Designing a minibinder against a SnoaL-like domain-containing protein

The target was a SnoaL-like domain-containing protein from Sordariomycetes.

Target sequence: MHFSVLVNAAFASSALSMPSLASAIAPRQESACLTRAEAKDIVDIYVQLIANYTDDVCAKYCASNFVDRSDSINTFIFTPLREPTFATKEIFMSAQNANPPFPVVLDSIDAIDCEAVALHWHTTFGAANLPSKGITIIGTTKREGYAQINSLDVEFNSLI

Starting binder sequence: SNKEEEKKEIKIKLKIALLSLAFIIILLADELAETEDEETKKEIEEIIEELMPIREKIKNELFKI

The two are predicted to dock like this:
Amino acid sequence: MHFSVLVNAAFASSALSMPSLASAIAPRQESACLTRAEAKDIVDIYVQLIANYTDDVCAKYCASNFVDRSDSINTFIFTPLREPTFATKEIFMSAQNANPPFPVVLDSIDAIDCEAVALHWHTTFGAANLPSKGITIIGTTKREGYAQINSLDVEFNSLI
Amino acid sequence: SNKEEEKKEIKIKLKIALLSLAFIIILLADELAETEDEETKKEIEEIIEELMPIREKIKNELFKI
Repeated sequence: MHFSVLVNAAFASSALSMPSLASAIAPRQESACLTRAEAKDIVDIYVQLIANYTDDVCAKYCASNFVDRSDSINTFIFTPLREPTFATKEIFMSAQNANPPFPVVLDSIDAIDCEAVALHWHTTFGAANLPSKGITIIGTTKREGYAQINSLDVEFNSLI
Repeated sequence: SNKEEEKKEIKIKLKIALLSLAFIIILLADELAETEDEETKKEIEEIIEELMPIREKIKNELFKI
């Protein structure tokens, strides 16, 4: 997955729409909760993991309890629905190393919670005008003094 | 056991291969939708048709394990 990442414009839009929803939830411990800046960084890391994957980034930012779930992908690979698509970070890393980049264009960051961030994205394959749009919920945990990804829940419309 | 671990590793590799094949088919379908040249369309369609039995074979190996 080696595509240019087009994240900058979406970050500005997401920051304006999300903080009020996140702040309405019960008080959080500062050390446990994502700040707005950390949430934006996590989304950028997620896009990088899909569109411009390197082992070093996942080694640092994929938590030891990482799991990747997508029934959209499960359909393609004959994994039963509702089961983890890639159950560990090592399996996810193997999948990313074996596959060409999956393009991701960030559309918006829609919600920021203490240990989660939600985003909309779309993809363009080759010269295609056949869009696929997706939603990702990134689960996070702070470990070793910084935010790490411990879950991905990804759904998108199948291409034709 | 080592046999069980080997089965898990093979299963993972087959699933990753199915994902790679899905991406190839999607990219070819995207190009098919964009191209206007009839001979190029036929060539892409033939490639997709050749990939479908391979996908089925990989699926069948996955289910044997």

All structures and binding outcomes described here were predicted by computation, and none was measured experimentally.

With I26->N/K59->L/F63->I in place, the binder was predicted to underperform the starting design, which remained the current lead. Position 26 lay in the binder's first helix, and positions 59 and 63 in its second. Neither design could be placed reliably on the target, so contacts could not explain the loss.

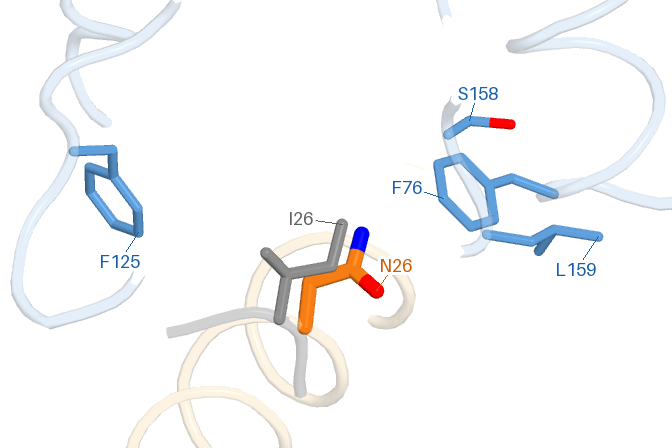
Binder mutation I26->N, with the old side chain in gray, the new one in orange and target residues F76, F125, S158 and L159 in blue. Only one of the repeated predictions is pictured each time, with dashes for its possible hydrogen bonds; only those that persist from model to model count as bonds in the text.

The I12->T variant was set against the current lead, and its computed binding was about the same. A smaller, more polar side chain in the first helix left the binding mode unresolved, and the mutation was not kept.

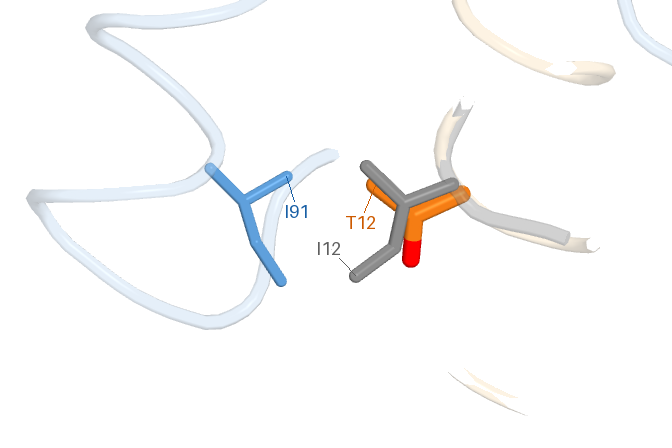
Binder mutation I12->T beside target residue I91.

After L18->N, the predicted affinity was lower, and leucine was retained. Asparagine is less hydrophobic and less suited to a helix, and either property may have mattered, although there was no dependable complex to inspect.

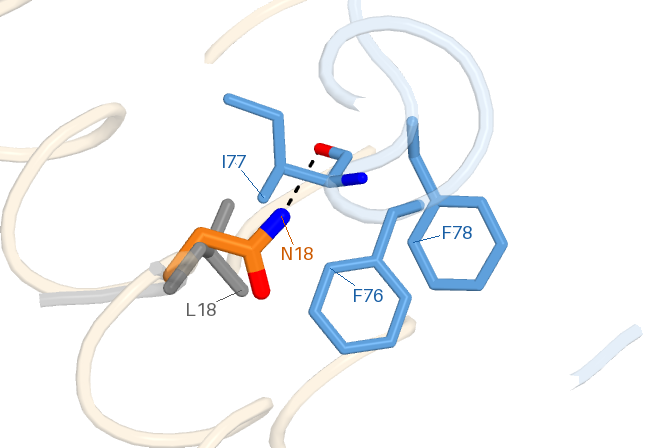
Binder mutation L18->N with target residues F76, I77 and F78.

With E34->W, the binder was expected to match the current lead. Exchanging an acid in the first helix for a large aromatic group still gave no well-defined interface, and glutamate stayed.

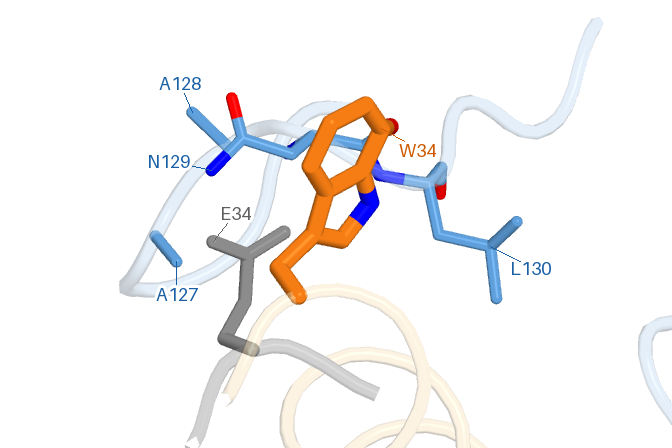
Binder mutation E34->W with target residues A127 to L130.

The I26->V variant was indistinguishable from the current lead in modelled binding and was set aside. Valine preserved the branched, hydrophobic character of this position with one carbon fewer, but the binder's placement remained uncertain.

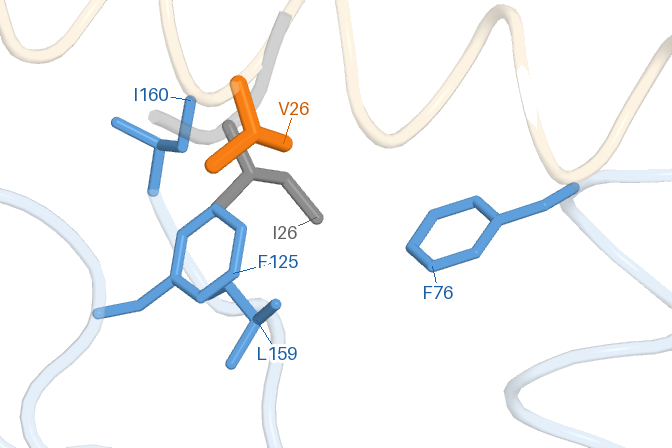
Binder mutation I26->V with target residues F76, F125, L159 and I160.

After A22->P/F23->G/E34->D, the computed affinity fell, and the variant was dropped. No trustworthy contacts were available. Proline interrupts helical hydrogen bonding and glycine loosens the backbone, so the pair may have weakened the first helix, though the three mutations were not separated.

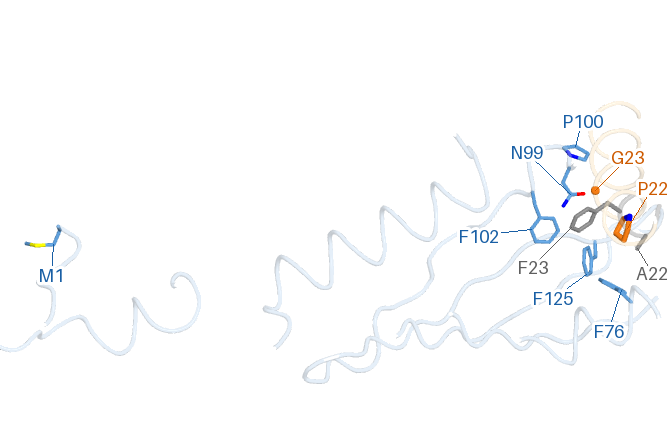
Binder mutations A22->P/F23->G with target residues including F76, N99, P100 and F102.

With I24->R in place, the binder was predicted to outbind the current lead, and it took over that role. It now adopted a defined position on the target. Binder K15 lay against target I77 and hydrogen-bonded to T79, binder L19 met target I73, F86 and N99, and binder F23 rested on target N99 and F102. The new arginine in the first helix made no persistent contact itself, so its benefit was not directly explained. Removing a hydrophobic side chain may have discouraged competing orientations.

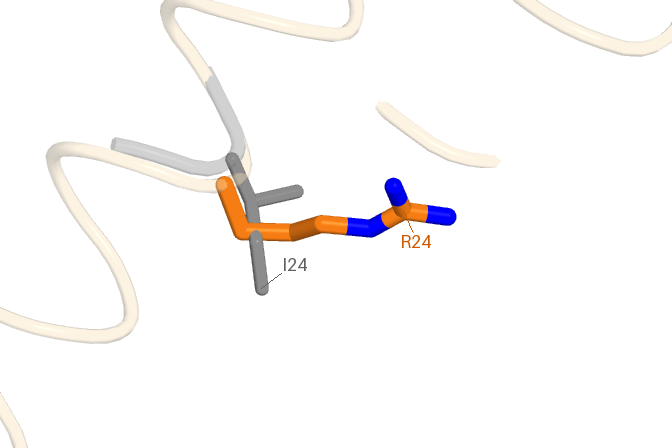
Binder mutation I24->R, with no target residue near enough to be drawn.

The K15->Y/L19->P/R55->S variant was compared with the current lead, and its predicted binding was far inferior. The defined binding mode disappeared, and the variant was rejected. All three replaced residues had touched the target, including R55, which reached target F78 from the second helix. A proline in mid-helix was a plausible cause, but the other mutations could also have contributed.

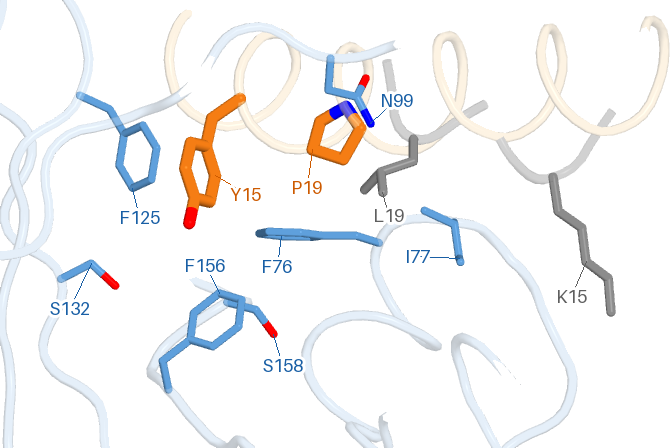
Binder mutations K15->Y/L19->P with target residues including F76, I77, N99 and F125.

After F23->L, the predicted affinity was much higher, and this variant became the current lead. Leucine kept the packing against target N99 and F102 and added P100. Nearby, binder S20 settled against target A98, while binder R24 hydrogen-bonded to the A98 backbone and leaned on target P100. A hydrogen bond from binder S20 to target N99 was lost, as was the contact of binder R55 with target F78. The smaller aliphatic side chain probably fitted this target loop better than a rigid ring, allowing its neighbours to engage.

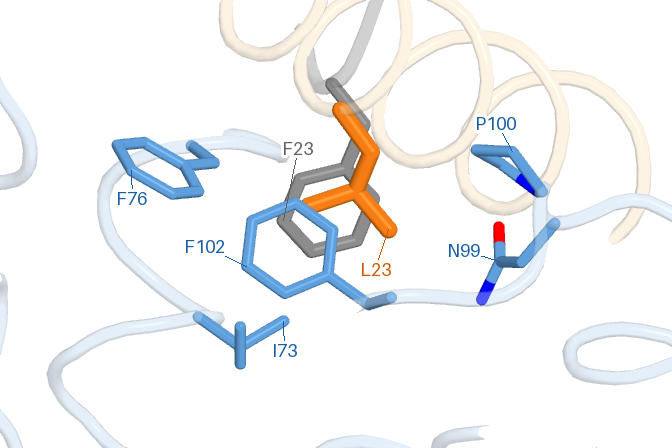
Binder mutation F23->L with target residues I73, F76, N99, P100 and F102.

With K15->D/L19->Q/L23->Y, the binder was predicted to fall far short of the current lead, and the mutations were discarded. It could no longer be positioned with confidence. A short acid replaced the long lysine that had reached target I77 and T79, an amide replaced the leucine against target I73 and F86, and a bulky ring returned to position 23. Any of these could have spoiled a largely hydrophobic fit.

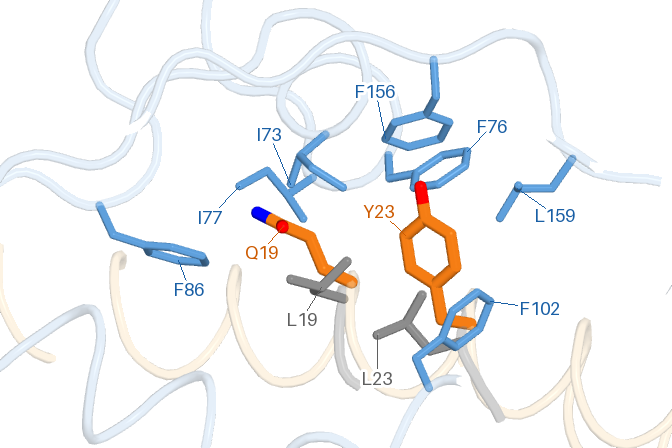
Binder mutations L19->Q/L23->Y, laid onto the earlier design's pose, with target residues including I73, I77, F86 and F102.

The S20->Y variant was set against the current lead, and its modelled binding was much weaker. Serine had sat against target A98 and hydrogen-bonded to its backbone. Tyrosine instead lay on target P100, with a backbone hydrogen bond to N99. Binder R55 regained target F78, but binder R24 lost its bond to target A98, and binder I26 and L27 lost target F102 and P103, respectively. The large ring seemed to push the first helix out of its close fit, and serine was kept.

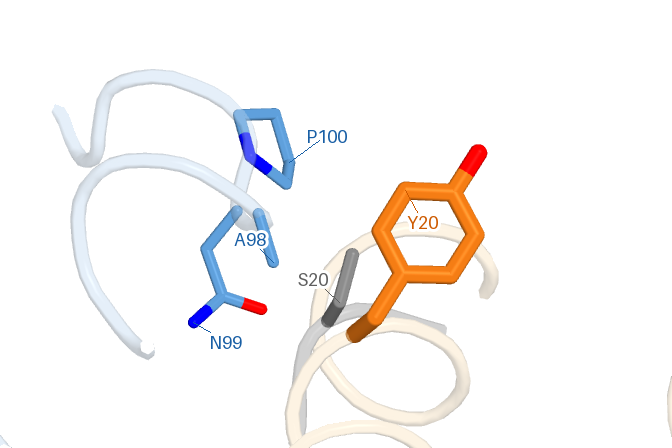
Binder mutation S20->Y with target residues A98, N99 and P100.

After R24->L, the expected affinity was far lower, so arginine stayed. Leucine could not replace the side-chain hydrogen bond to the backbone of target A98, and no reliable complex emerged. Isoleucine here had also left the binding mode undefined, suggesting that a hydrophobic residue at this position worked against a single orientation.

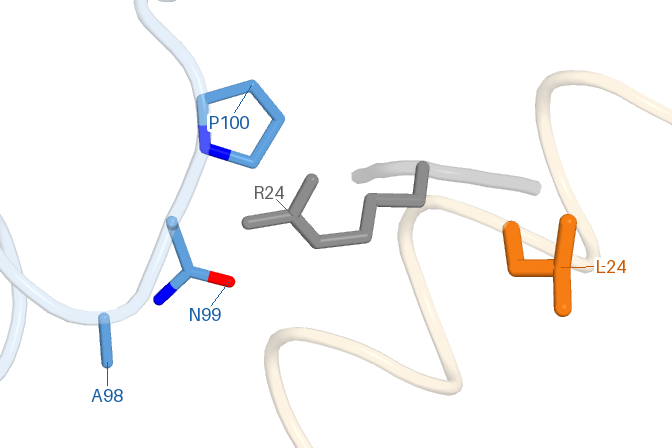
Binder mutation R24->L with target residues A98, N99 and P100.

With K15->R/A22->I/A33->S in place, the binder was predicted to outbind the current lead, and all three first-helix mutations were carried forward. R15 preserved the lysine's contacts, added packing against target T79 and hydrogen-bonded to the backbone of target F78, in keeping with arginine's broader array of hydrogen-bond donors. I22 reached the ring of target F76, whereas alanine had made no lasting contact. S33 only grazed target G126 and A127, much as alanine had grazed A127. Binder L19 exchanged target N99 for I77, and binder R55 lost a hydrogen bond to the backbone of target F76. The new contacts at positions 15 and 22 offered plausible explanations, but no mutation could be credited alone.

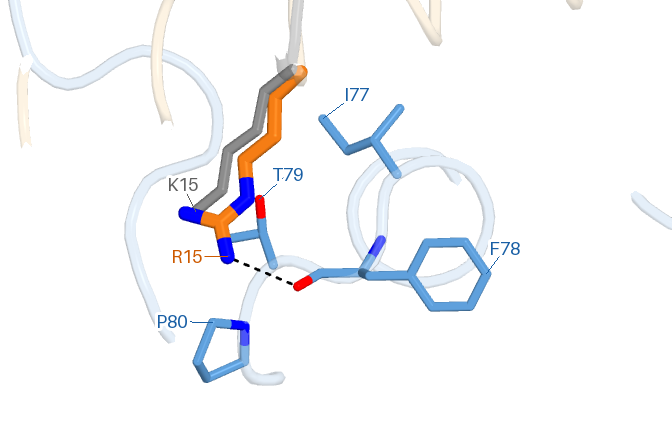
Binder mutation K15->R with target residues I77, F78, T79 and P80.

The I16->V variant was compared with the new current lead, and its computed binding was inferior. Isoleucine had spanned S94 and A95 on a target helix, while valine reached only A95. The extra carbon apparently helped fill the space between the helices, and isoleucine was retained.

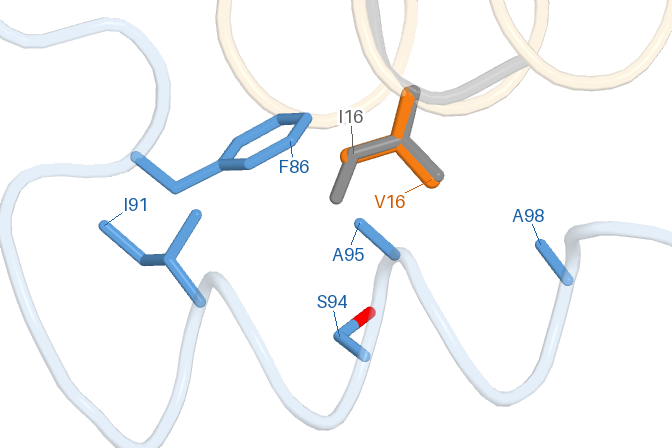
Binder mutation I16->V with target residues including I91, S94 and A95.

After L62->G, the predicted affinity dropped sharply, and the mutation was rejected. This second-helix leucine had only brushed target I77 and F78, and glycine made no stable contact. However, binder R15 also lost its packing against target I77, and binder L18 against target F78. L62 probably braced these first-helix residues, a role that glycine, flexible and lacking a side chain, could not fill.

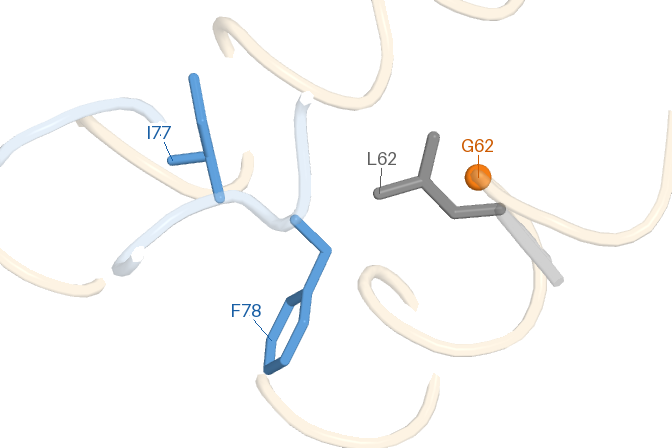
Binder mutation L62->G with target residues I77 and F78.

With I12->T, now made in a design with a defined interface, the binder was predicted to match the current lead. Both side chains touched target I91, presumably because threonine retains a branched shape and a methyl group. The mutation was not adopted.

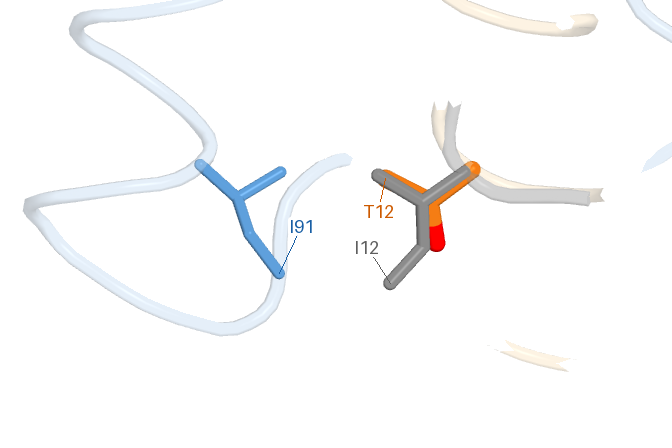
Binder mutation I12->T with target residue I91.

The S20->A variant was set against the current lead, and its modelled binding was indistinguishable, so serine remained. Alanine lost the hydrogen bond to the backbone of target A98 but kept the packing on that residue and the backbone hydrogen bond to target N99. Taken with the tyrosine result, this suggested that small size mattered more here than the hydroxyl group.

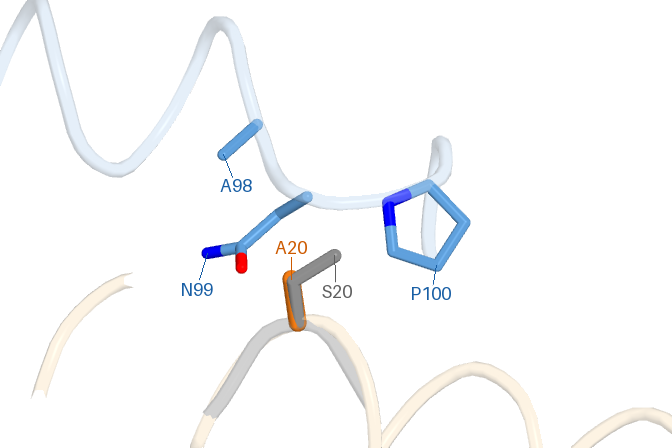
Binder mutation S20->A with target residues A98, N99 and P100.

The best design overall carried K15->R/A22->I/F23->L/I24->R/A33->S. It had a confidently modelled interface and was predicted to bind far better than the starting design.

Final binder sequence: SNKEEEKKEIKIKLRIALLSLILRIILLADELSETEDEETKKEIEEIIEELMPIREKIKNELFKI

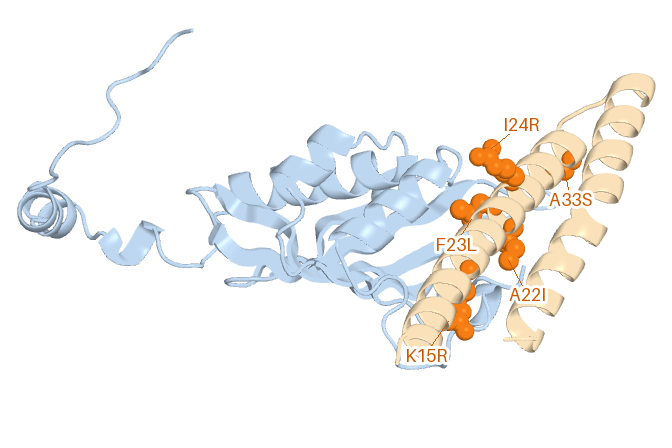
The whole final complex, with the target in pale blue, the binder in pale orange and the side chains that differ from the start as orange spheres.

For this target, the predictions favored a binder whose first helix presented a long aliphatic face. Binder L18, L19 and I22 covered the patch formed by target I73, F76, I77, F78 and F86, while binder L23, I26 and L27 met target P100, F102, P103 and F125. Leucine was strongly preferred to phenylalanine at position 23, and isoleucine did better than valine at 16, whereas position 12 accepted isoleucine or threonine. Around this face, the favored design had polar side chains that reached the target backbone: binder R15 to target F78, R24 to target A98 and the unvaried D30 to target G126. Position 20 suited a small residue, serine or alanine. On the second helix, K59 and F63 lay against target F78, and L62 appeared to provide support.

The predictions disfavored a bulky ring at binder position 20, a hydrophobic residue at 24, asparagine at 18 and glycine at 62. Combinations that put proline into the first helix or polar residues onto its hydrophobic face also fared poorly, although the share of each mutation in those losses remained unknown.